Engineer: The target is the bacterial [ribosomal protein bS18]-alanine N-acetyltransferase.

Target sequence: MNIRASEETDLARILQIENSVFQNSAWTRAMISDELTLNVDRKTWVIDSNKELVGYCMLRYGPNEVHLVNMAVDPSLQKMGIGKKLLIHFLDNIPKYSSAYLEVKRGNFPAIKLYLNAGFKDISIREGYYPDGEDAIVMCLNK

Starting antibody Fv, numbered sequentially along each chain: VH: EVQLQQSGAELVRPGALVKLSCKASGFSITDFYIHWVKQRPEQGLELIGWINPRSGKTIYDPKFQDKASITADTSSNTAYLQLSSLTSEDTAVYYCARATLLSVRYWGQGTTLTVSS VL: DIKMTQSPSSMSASLGESVTITCKASRDIYGFLSWYQQKPWKSPKTLIYYEDMLEDGVPSRFSGSGSGQDYSLTISSLESDDTATYYCLQANNKLYTFGSGTKLELK

In silico complex, binder last:
């Protein structure tokens, strides 16, 4: 498995995974395309298996901060540690003394465990944050 | 440093009303739930209820629905527990605690309430 | 409401032994379970949150495990300072529920 920066040609495959994982909560083509645009304030890491993109994480940068704004793994390859590999890569590639932030659905138990095991801590609550009325847990890791 | 400082011990008569306070420092109470927990002498811990200070929303255990009123003042970073119509059954230590959707992790030192004729 | 059944209610053990305290929920709680230690006249102290996450400053001889409805706290290599009452707490729904407590005494 190989982790690399995203390319414009990854859009179709990322959308396929996005729609499969998030369904009615999936980002639109325009939103994903905007995240893949080359810009100093954002980065998308992708992971390939057998020359096929199987996961991604999307980051937004601010002063001394990085926000994990989207992450998904091909459902057919889940439980193979791909999410963990992406997360480790992300954390290894942010500046020293930065803070990493994310929001996670209260009901996304595998993701909550993944982030806790990586050293994230719960720091805030956003009630009714998601369109379906589900609460978000805000988590932070300080490097 | 995260800290919850509770008000001092209270000695009150039956039928009275009391208001206990819990002042937070090291964090904003608008980012967390504040729980109130009762412990009678040599008894276990009981949830009274909690408040989300950001919205003012409260939830109470049914046993305390007519006994307790939980409020918060975000400008002073303080939560309050008001207990009414006090009886000897209200004699207990009362804790406030900071909570998230994952857990209750930080506790105040407790306030002893004694209801005595 | 989620009912928590904690057992045993009390136990005695010797220094250096290992003990296990259990909590059973009336329905799946998906790892939303914490463990607390309380000594006389003191506020509760968090040991474990979200099933098995060790609170900072808590010795690794405390460990949590479980899934679904069944959860355990294990204390290995018991020390005299471990004499306390232990509580579980479920946070799966917004009416958080404590177990009834387990009083641990060292012989």

Analyst: All structures and binding effects here are computed, not measured.

Engineer: The first trial is VH Y33E+R105T with VL F32R+Y50T. What do the old residues touch?

Analyst: I mark binder residues VH or VL; unmarked ones are the target's. VH Tyr33 in CDR-H1 contacts Ile125 and Glu127, and VH Arg105 in CDR-H3 pairs with Asp122. VL Phe32 in CDR-L1 meets Arg106 and Phe109, while VL Tyr50 in CDR-L2 covers helix residues Ile112, Lys113 and Leu116.

The variant is a poorer predicted binder. The Glu127 contact from VH position 33 and the Asp122 salt bridge disappear, VL Thr50 misses Ile112 and Leu116, and VL Arg32 sits near Arg106. Lost packing and repulsion probably both contribute.

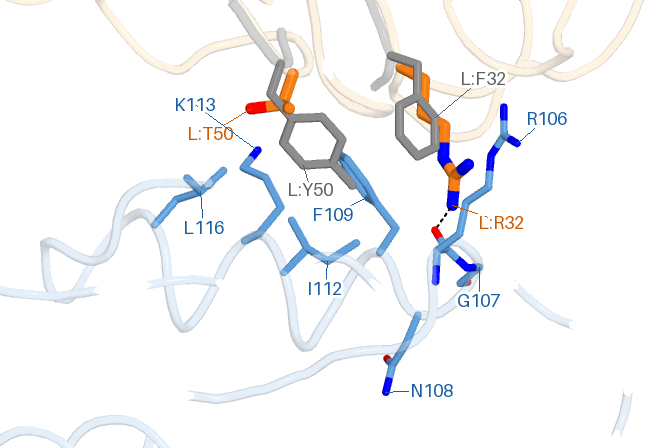
VL Y50T+F32R near target Arg106, Phe109 and Lys113, with old side chains gray, new ones orange and target residues blue. These views use one predicted model apiece and draw its polar contacts as dashes; some don't hold up in repeat predictions, and the text doesn't count them.

Engineer: What about VH Y33M+R105K with VL Y30V+Y50W?

Analyst: Three positions recur, and VL Tyr30 in CDR-L1 rests on Phe109. This is predicted to weaken binding greatly. No reliable complex emerges, so contacts cannot explain it, though tryptophan may be too bulky against the helix.

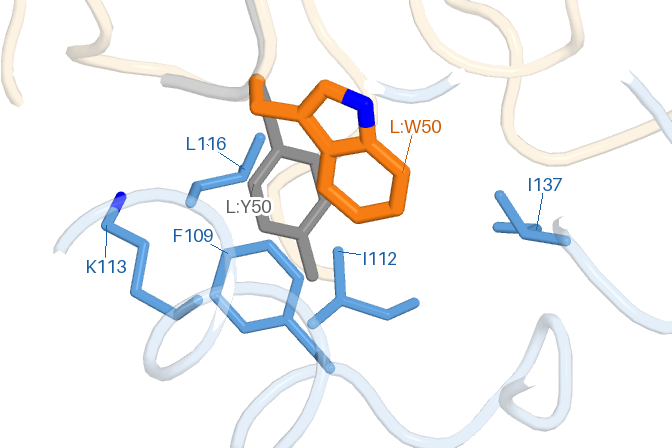
VL Y50W beside target Phe109, Ile112, Lys113 and Leu116.

Engineer: And VH Y33W+L102R with VL D52G+M53L?

Analyst: Besides VH Tyr33, this changes VH Leu102 in CDR-H3, which lies against Leu116, Asp122 and Ile137. In CDR-L2, VL Asp52 pairs with Lys113 and VL Met53 touches Leu116. The modelled interaction gets much weaker, and the docking is uncertain. Arginine plausibly suits the largely hydrophobic site poorly.

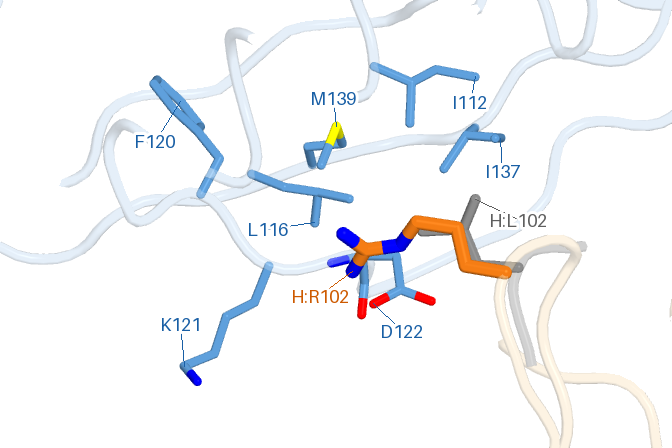
VH L102R laid onto the earlier design's pose, near target Leu116, Asp122 and Ile137.

Engineer: Next is VH D31N+R54K with VL M53I+N92F.

Analyst: VH Asp31 in CDR-H1 hydrogen-bonds to Ser124 and the Ile125 backbone, and VH Arg54 in CDR-H2 sits near the like-charged Arg126. VL Met53 touches Leu116, and the backbone of VL Asn92 in CDR-L3 bonds to Arg106.

The result is a better predicted binder and becomes the incumbent. VH Asn31 and VL Ile53 preserve their contacts, VH Lys54 stays clear of Arg126, and VL Phe92 adds packing on Phe109. Less repulsion and more aromatic contact may outweigh a salt bridge lost between VL Lys94 and Glu127.

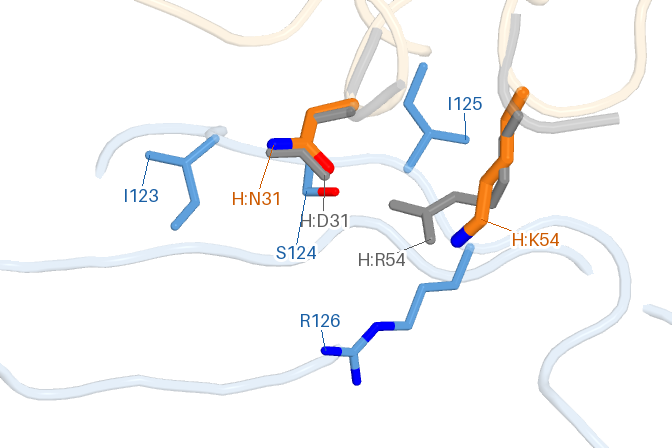
VH D31N+R54K beside target Ser124, Ile125 and Arg126.

Engineer: From there, how does VH N31A+L102T with VL Y49P+Y50F fare?

Analyst: VH Asn31 holds the Ser124 strand, and VH Leu102 now also reaches Ile112. Framework residue VL Tyr49 touches Leu116, and VL Tyr50 now bonds to the Phe109 backbone. The set is predicted to diminish binding sharply, leaving no dependable structure. Removing the VL Tyr50 hydroxyl or distorting the backbone with proline could contribute.

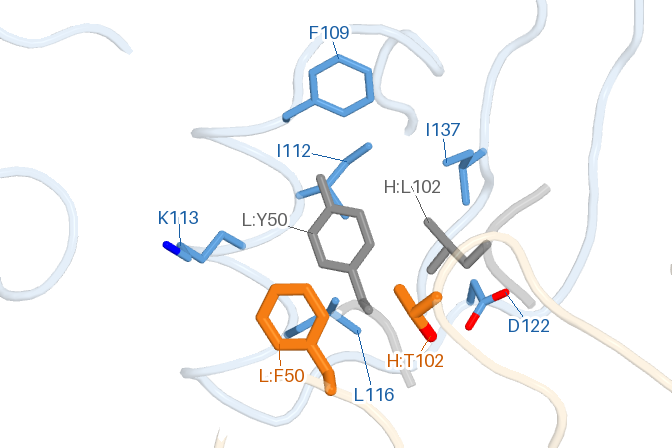
VL Y50F and VH L102T near target Phe109, Ile112, Leu116 and Ile137.

Engineer: What of VH T100Y+L101Q with VL Y49M+E51D?

Analyst: In CDR-H3, VH Thr100 hydrogen-bonds to Asp122, and VH Leu101 nestles among Arg106, Ile125, Asp135 and Ile137. VL Tyr49 meets Leu116, and VL Glu51 in CDR-L2 pairs with Lys113. This is a far poorer predicted binder, with no trustworthy placement. Polar glutamine may be ill suited to the isoleucines.

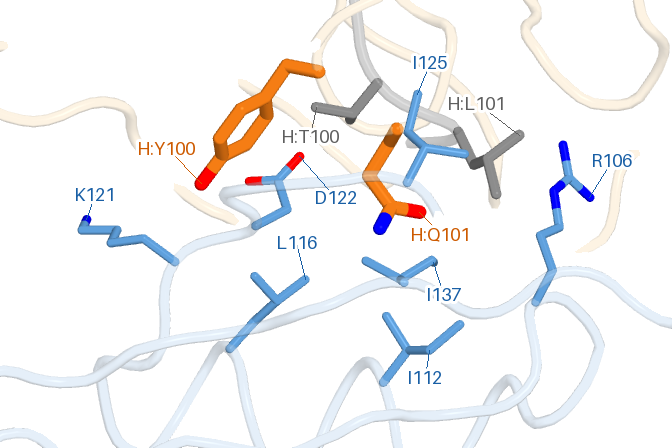
VH L101Q+T100Y laid onto the earlier design's pose, near target Asp122, Ile125 and Ile137.

Engineer: Then VH N31V+Y33I with VL D52N+A91N?

Analyst: The VH pair holds Ser124, Ile125 and Glu127. VL Asp52 pairs with Lys113, and the backbone of VL Ala91 in CDR-L3 bonds to Arg106. The modelled interaction gets far weaker. VH Val31 only grazes the strand, VH Ile33 loses contact, VL Asn91 merely brushes Arg106, and VL Asn52 trades a salt bridge for a hydrogen bond. Polar anchoring seems to erode on both chains.

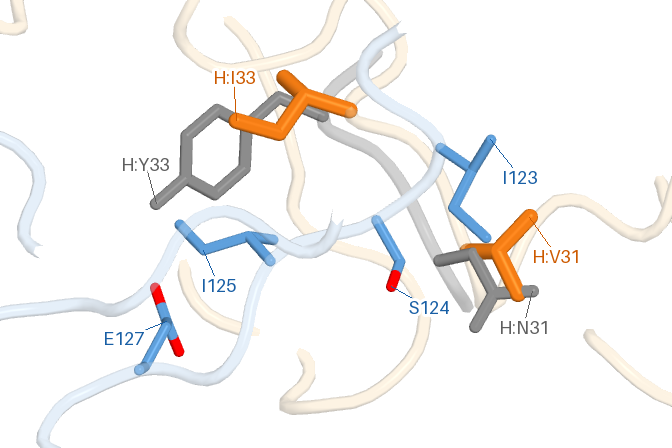
VH N31V+Y33I beside target Ser124, Ile125 and Glu127.

Engineer: How about VH L102I with VL Y50I+F92D?

Analyst: VH Leu102 and VL Tyr50 share Ile112 and Leu116, while VL Phe92 touches Arg106 and Phe109. These swaps are predicted to weaken binding. VH Ile102 loses Leu116, VL Ile50 loses Ile112 and its hydrogen bonds, and VL Asp92 leaves Phe109 without pairing with Arg106. Shape probably matters here as well as hydrophobicity.

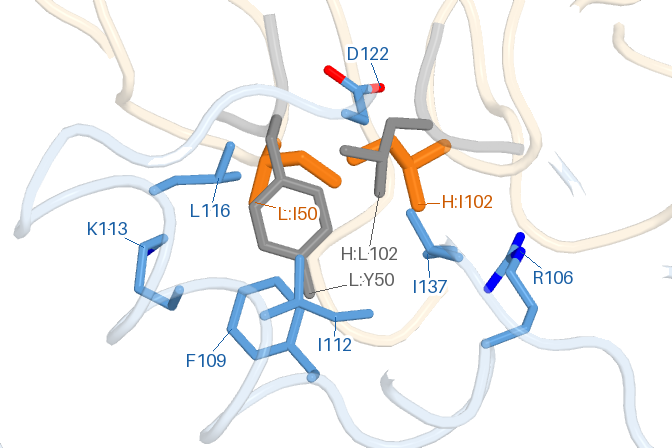
VH L102I and VL Y50I near target Phe109, Ile112, Leu116 and Ile137.

Engineer: Now take VH F32Y+Y33N with VL D52G+D56S.

Analyst: VH Phe32 in CDR-H1 rests on Ile123, and VH Tyr33 on Ile125 and Glu127. In CDR-L2, VL Asp52 and VL Asp56 pair with Lys113 and Lys121. A much poorer predicted binder results, without a credible binding mode. Removing acids that face lysines, along with the VH Tyr33 ring, is a possible cause.

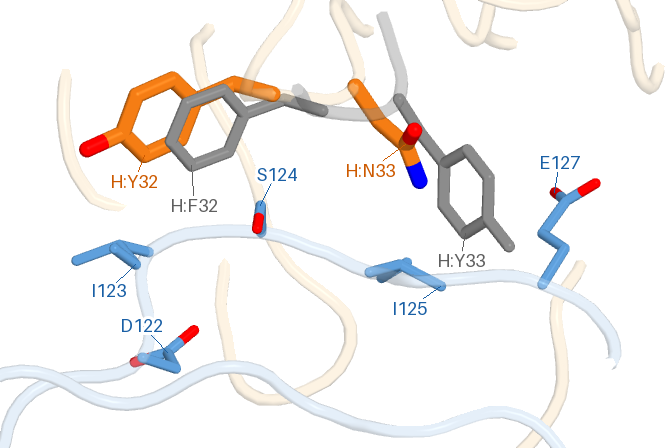
VH F32Y+Y33N beside target Ile123, Ile125 and Glu127.

Engineer: What happens with VH K57R and VL Y30H+G31S+K94Y?

Analyst: VL Tyr30 touches Phe109. VH Lys57 in CDR-H2, VL Gly31 in CDR-L1 and VL Lys94 in CDR-L3 have no stable contacts in the incumbent.

The combination is predicted to boost binding, making it the new incumbent. VH Arg57 forms a salt bridge with Glu127, and VL Tyr94 lies against Arg106 while hydrogen-bonding to Asp135. VL His30 keeps Phe109, and VL Ser31 stays unengaged. The added contacts with charged loop residues probably help, though no swap is isolated.

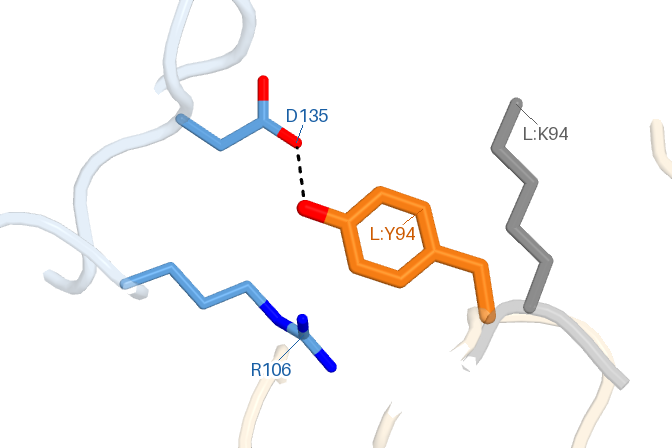
VL K94Y beside target Arg106 and Asp135.

Engineer: On that design, VH N31F+W50F+T100Y with VL I53S?

Analyst: VH Asn31 holds the strand, VH Trp50 in CDR-H2 skims Glu127, VH Thr100 bonds to Asp122, and VL Ile53 touches Leu116. The modelled interaction gets much weaker, and the complex is unresolved. Both trials containing VH T100Y fare this way, hinting at limited room there.

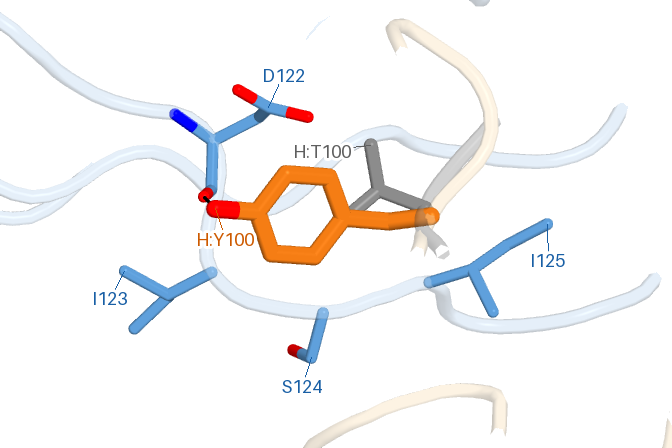
VH T100Y beside target Asp122, Ile123 and Ser124.

Engineer: And VH N31Q+N52M+L102N with VL H30M?

Analyst: VH Asn31 lines the strand, VH Asn52 in CDR-H2 bonds to Glu127, VH Leu102 fills its hydrophobic site, and VL His30 meets Phe109. This is predicted to diminish binding greatly. VH Gln31 and VL Met30 retain their contacts, but VH Asn102 hardly reaches the target, and VH Met52 and VH Tyr33 no longer bond to Glu127. The vacated hydrophobic site is a likely contributor.

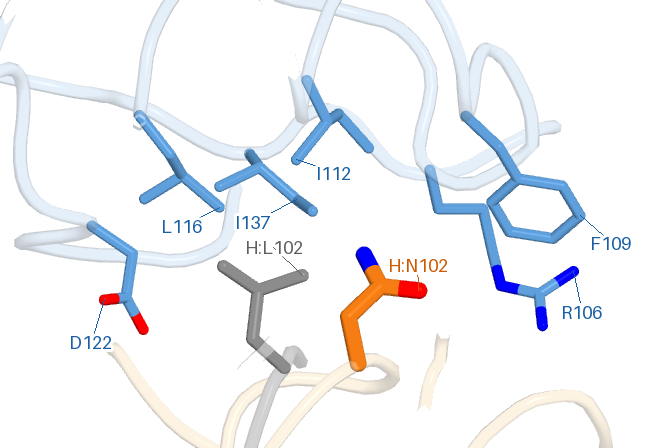
VH L102N near target Ile112, Leu116, Asp122 and Ile137.

Engineer: What about VH T100P+L102S+R105D with VL F32Y?

Analyst: All three VH residues touch Asp122, and VL Phe32 meets Arg106 and Phe109. The variant is a far poorer predicted binder. VH Ser102 bonds to Asp122 through the backbone but gives up the hydrophobic packing. VH Pro100 loses its hydrogen bond, VH Asp105 disengages, and VL Tyr32 loses Arg106. Backbone bonding apparently cannot offset all that.

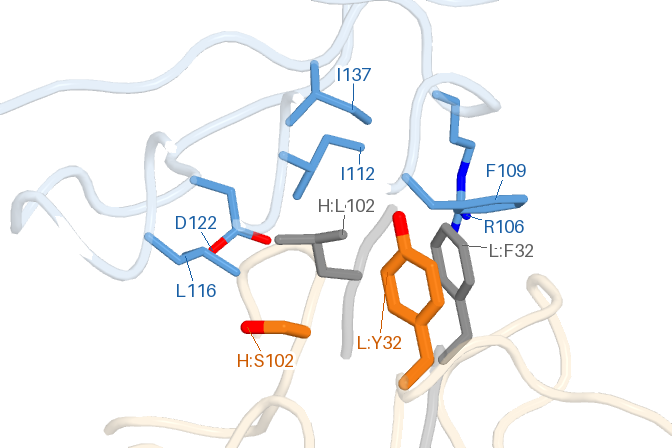
VH L102S and VL F32Y near target Arg106, Phe109, Asp122 and Ile137.

Engineer: Next, VH S55G+L101V+R105M with VL A91M.

Analyst: VH Ser55 in CDR-H2 grazes Glu127, VH Leu101 touches Arg106, Ile125 and Ile137, VH Arg105 pairs with Asp122, and VL Ala91 bonds to Arg106. The modelled interaction gets weaker. VL Met91 keeps its backbone bond, but VH Gly55 and VH Met105 make no lasting contact, and VH Val101 keeps only the isoleucines. Shorter reach and the missing salt bridge probably count against it.

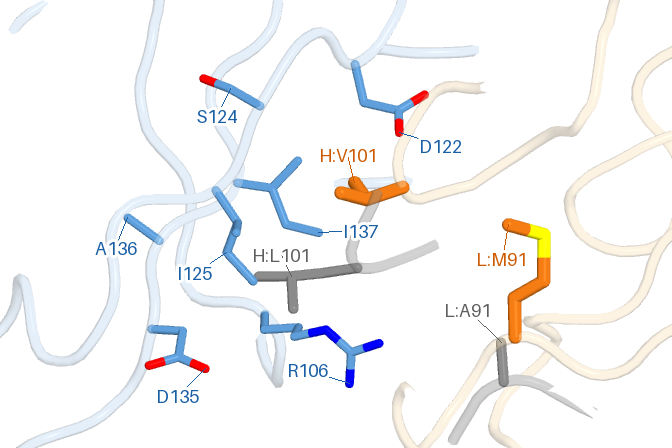
VH L101V and VL A91M near target Arg106, Ile125 and Ile137.

Engineer: How does VH R57G+R105S with VL E51Y compare?

Analyst: The old residues form salt bridges with Glu127, Asp122 and Lys113, respectively. The set is predicted to weaken binding severely. VH Gly57 and VH Ser105 lose contact, and VL Tyr51 only leans on Lys113. This suggests the charge pairs matter collectively.

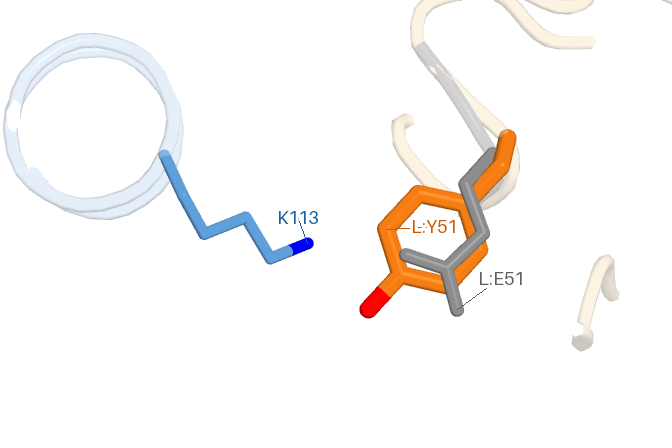
VL E51Y beside target Lys113.

Engineer: And VH S103G with VL N93S+Y96P?

Analyst: VH Ser103 in CDR-H3 and VL Tyr96 in CDR-L3 have no persistent contacts, and VL Asn93 just brushes Arg106. These swaps are predicted to strengthen binding and are kept. The new residues add no direct contacts, though VL Tyr49 regains Leu116 and VH Arg105 no longer sits near Lys121. Contacts explain little here; glycine and proline may adjust the loop shapes.

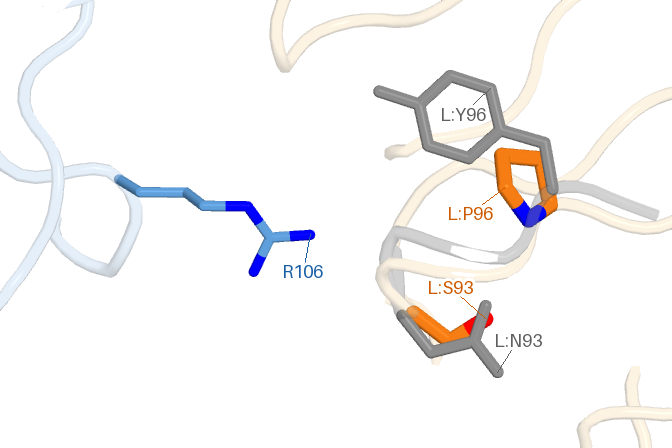
VL N93S+Y96P near target Arg106.

Engineer: Which design comes out best overall?

Analyst: That last one, a far better predicted binder than the start, with a confidently modelled interface. It carries VH D31N+R54K+K57R+S103G and VL Y30H+G31S+M53I+N92F+N93S+K94Y+Y96P.

Final sequences: VH: EVQLQQSGAELVRPGALVKLSCKASGFSITNFYIHWVKQRPEQGLELIGWINPKSGRTIYDPKFQDKASITADTSSNTAYLQLSSLTSEDTAVYYCARATLLGVRYWGQGTTLTVSS VL: DIKMTQSPSSMSASLGESVTITCKASRDIHSFLSWYQQKPWKSPKTLIYYEDILEDGVPSRFSGSGSGQDYSLTISSLESDDTATYYCLQAFSYLPTFGSGTKLELK

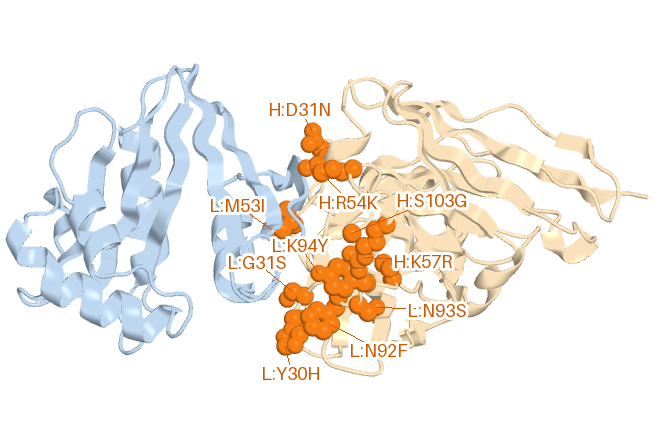
The whole final complex, with the target pale blue, the binder pale orange and side chains that differ from the start as orange spheres.

Engineer: So what does this target want from a binder?

Analyst: The predictions favor leucines at VH 101 and 102 against Ile125, Ile137, Ile112 and Leu116, framed by VH Tyr33 and VL Tyr50, which both pack and hydrogen-bond. They favor rings at VL 30, 32 and 92 around Phe109, tyrosine at VL 94 for Arg106 and Asp135, and small polar residues at VH 31 and 100 along the strand. Charges should be complementary, with arginines at VH 57 and 105 for Glu127 and Asp122, and acids at VL 51, 52 and 56 for Lys113 and Lys121.

Because the swaps come in groups, individual credit remains an inference. Still, the predictions disfavor polar or reshaped side chains at VH 101 and 102, replacing VH Tyr33 or VL Tyr50, bulk at VH 100, stripping away salt bridges, and positive charge beside Arg106.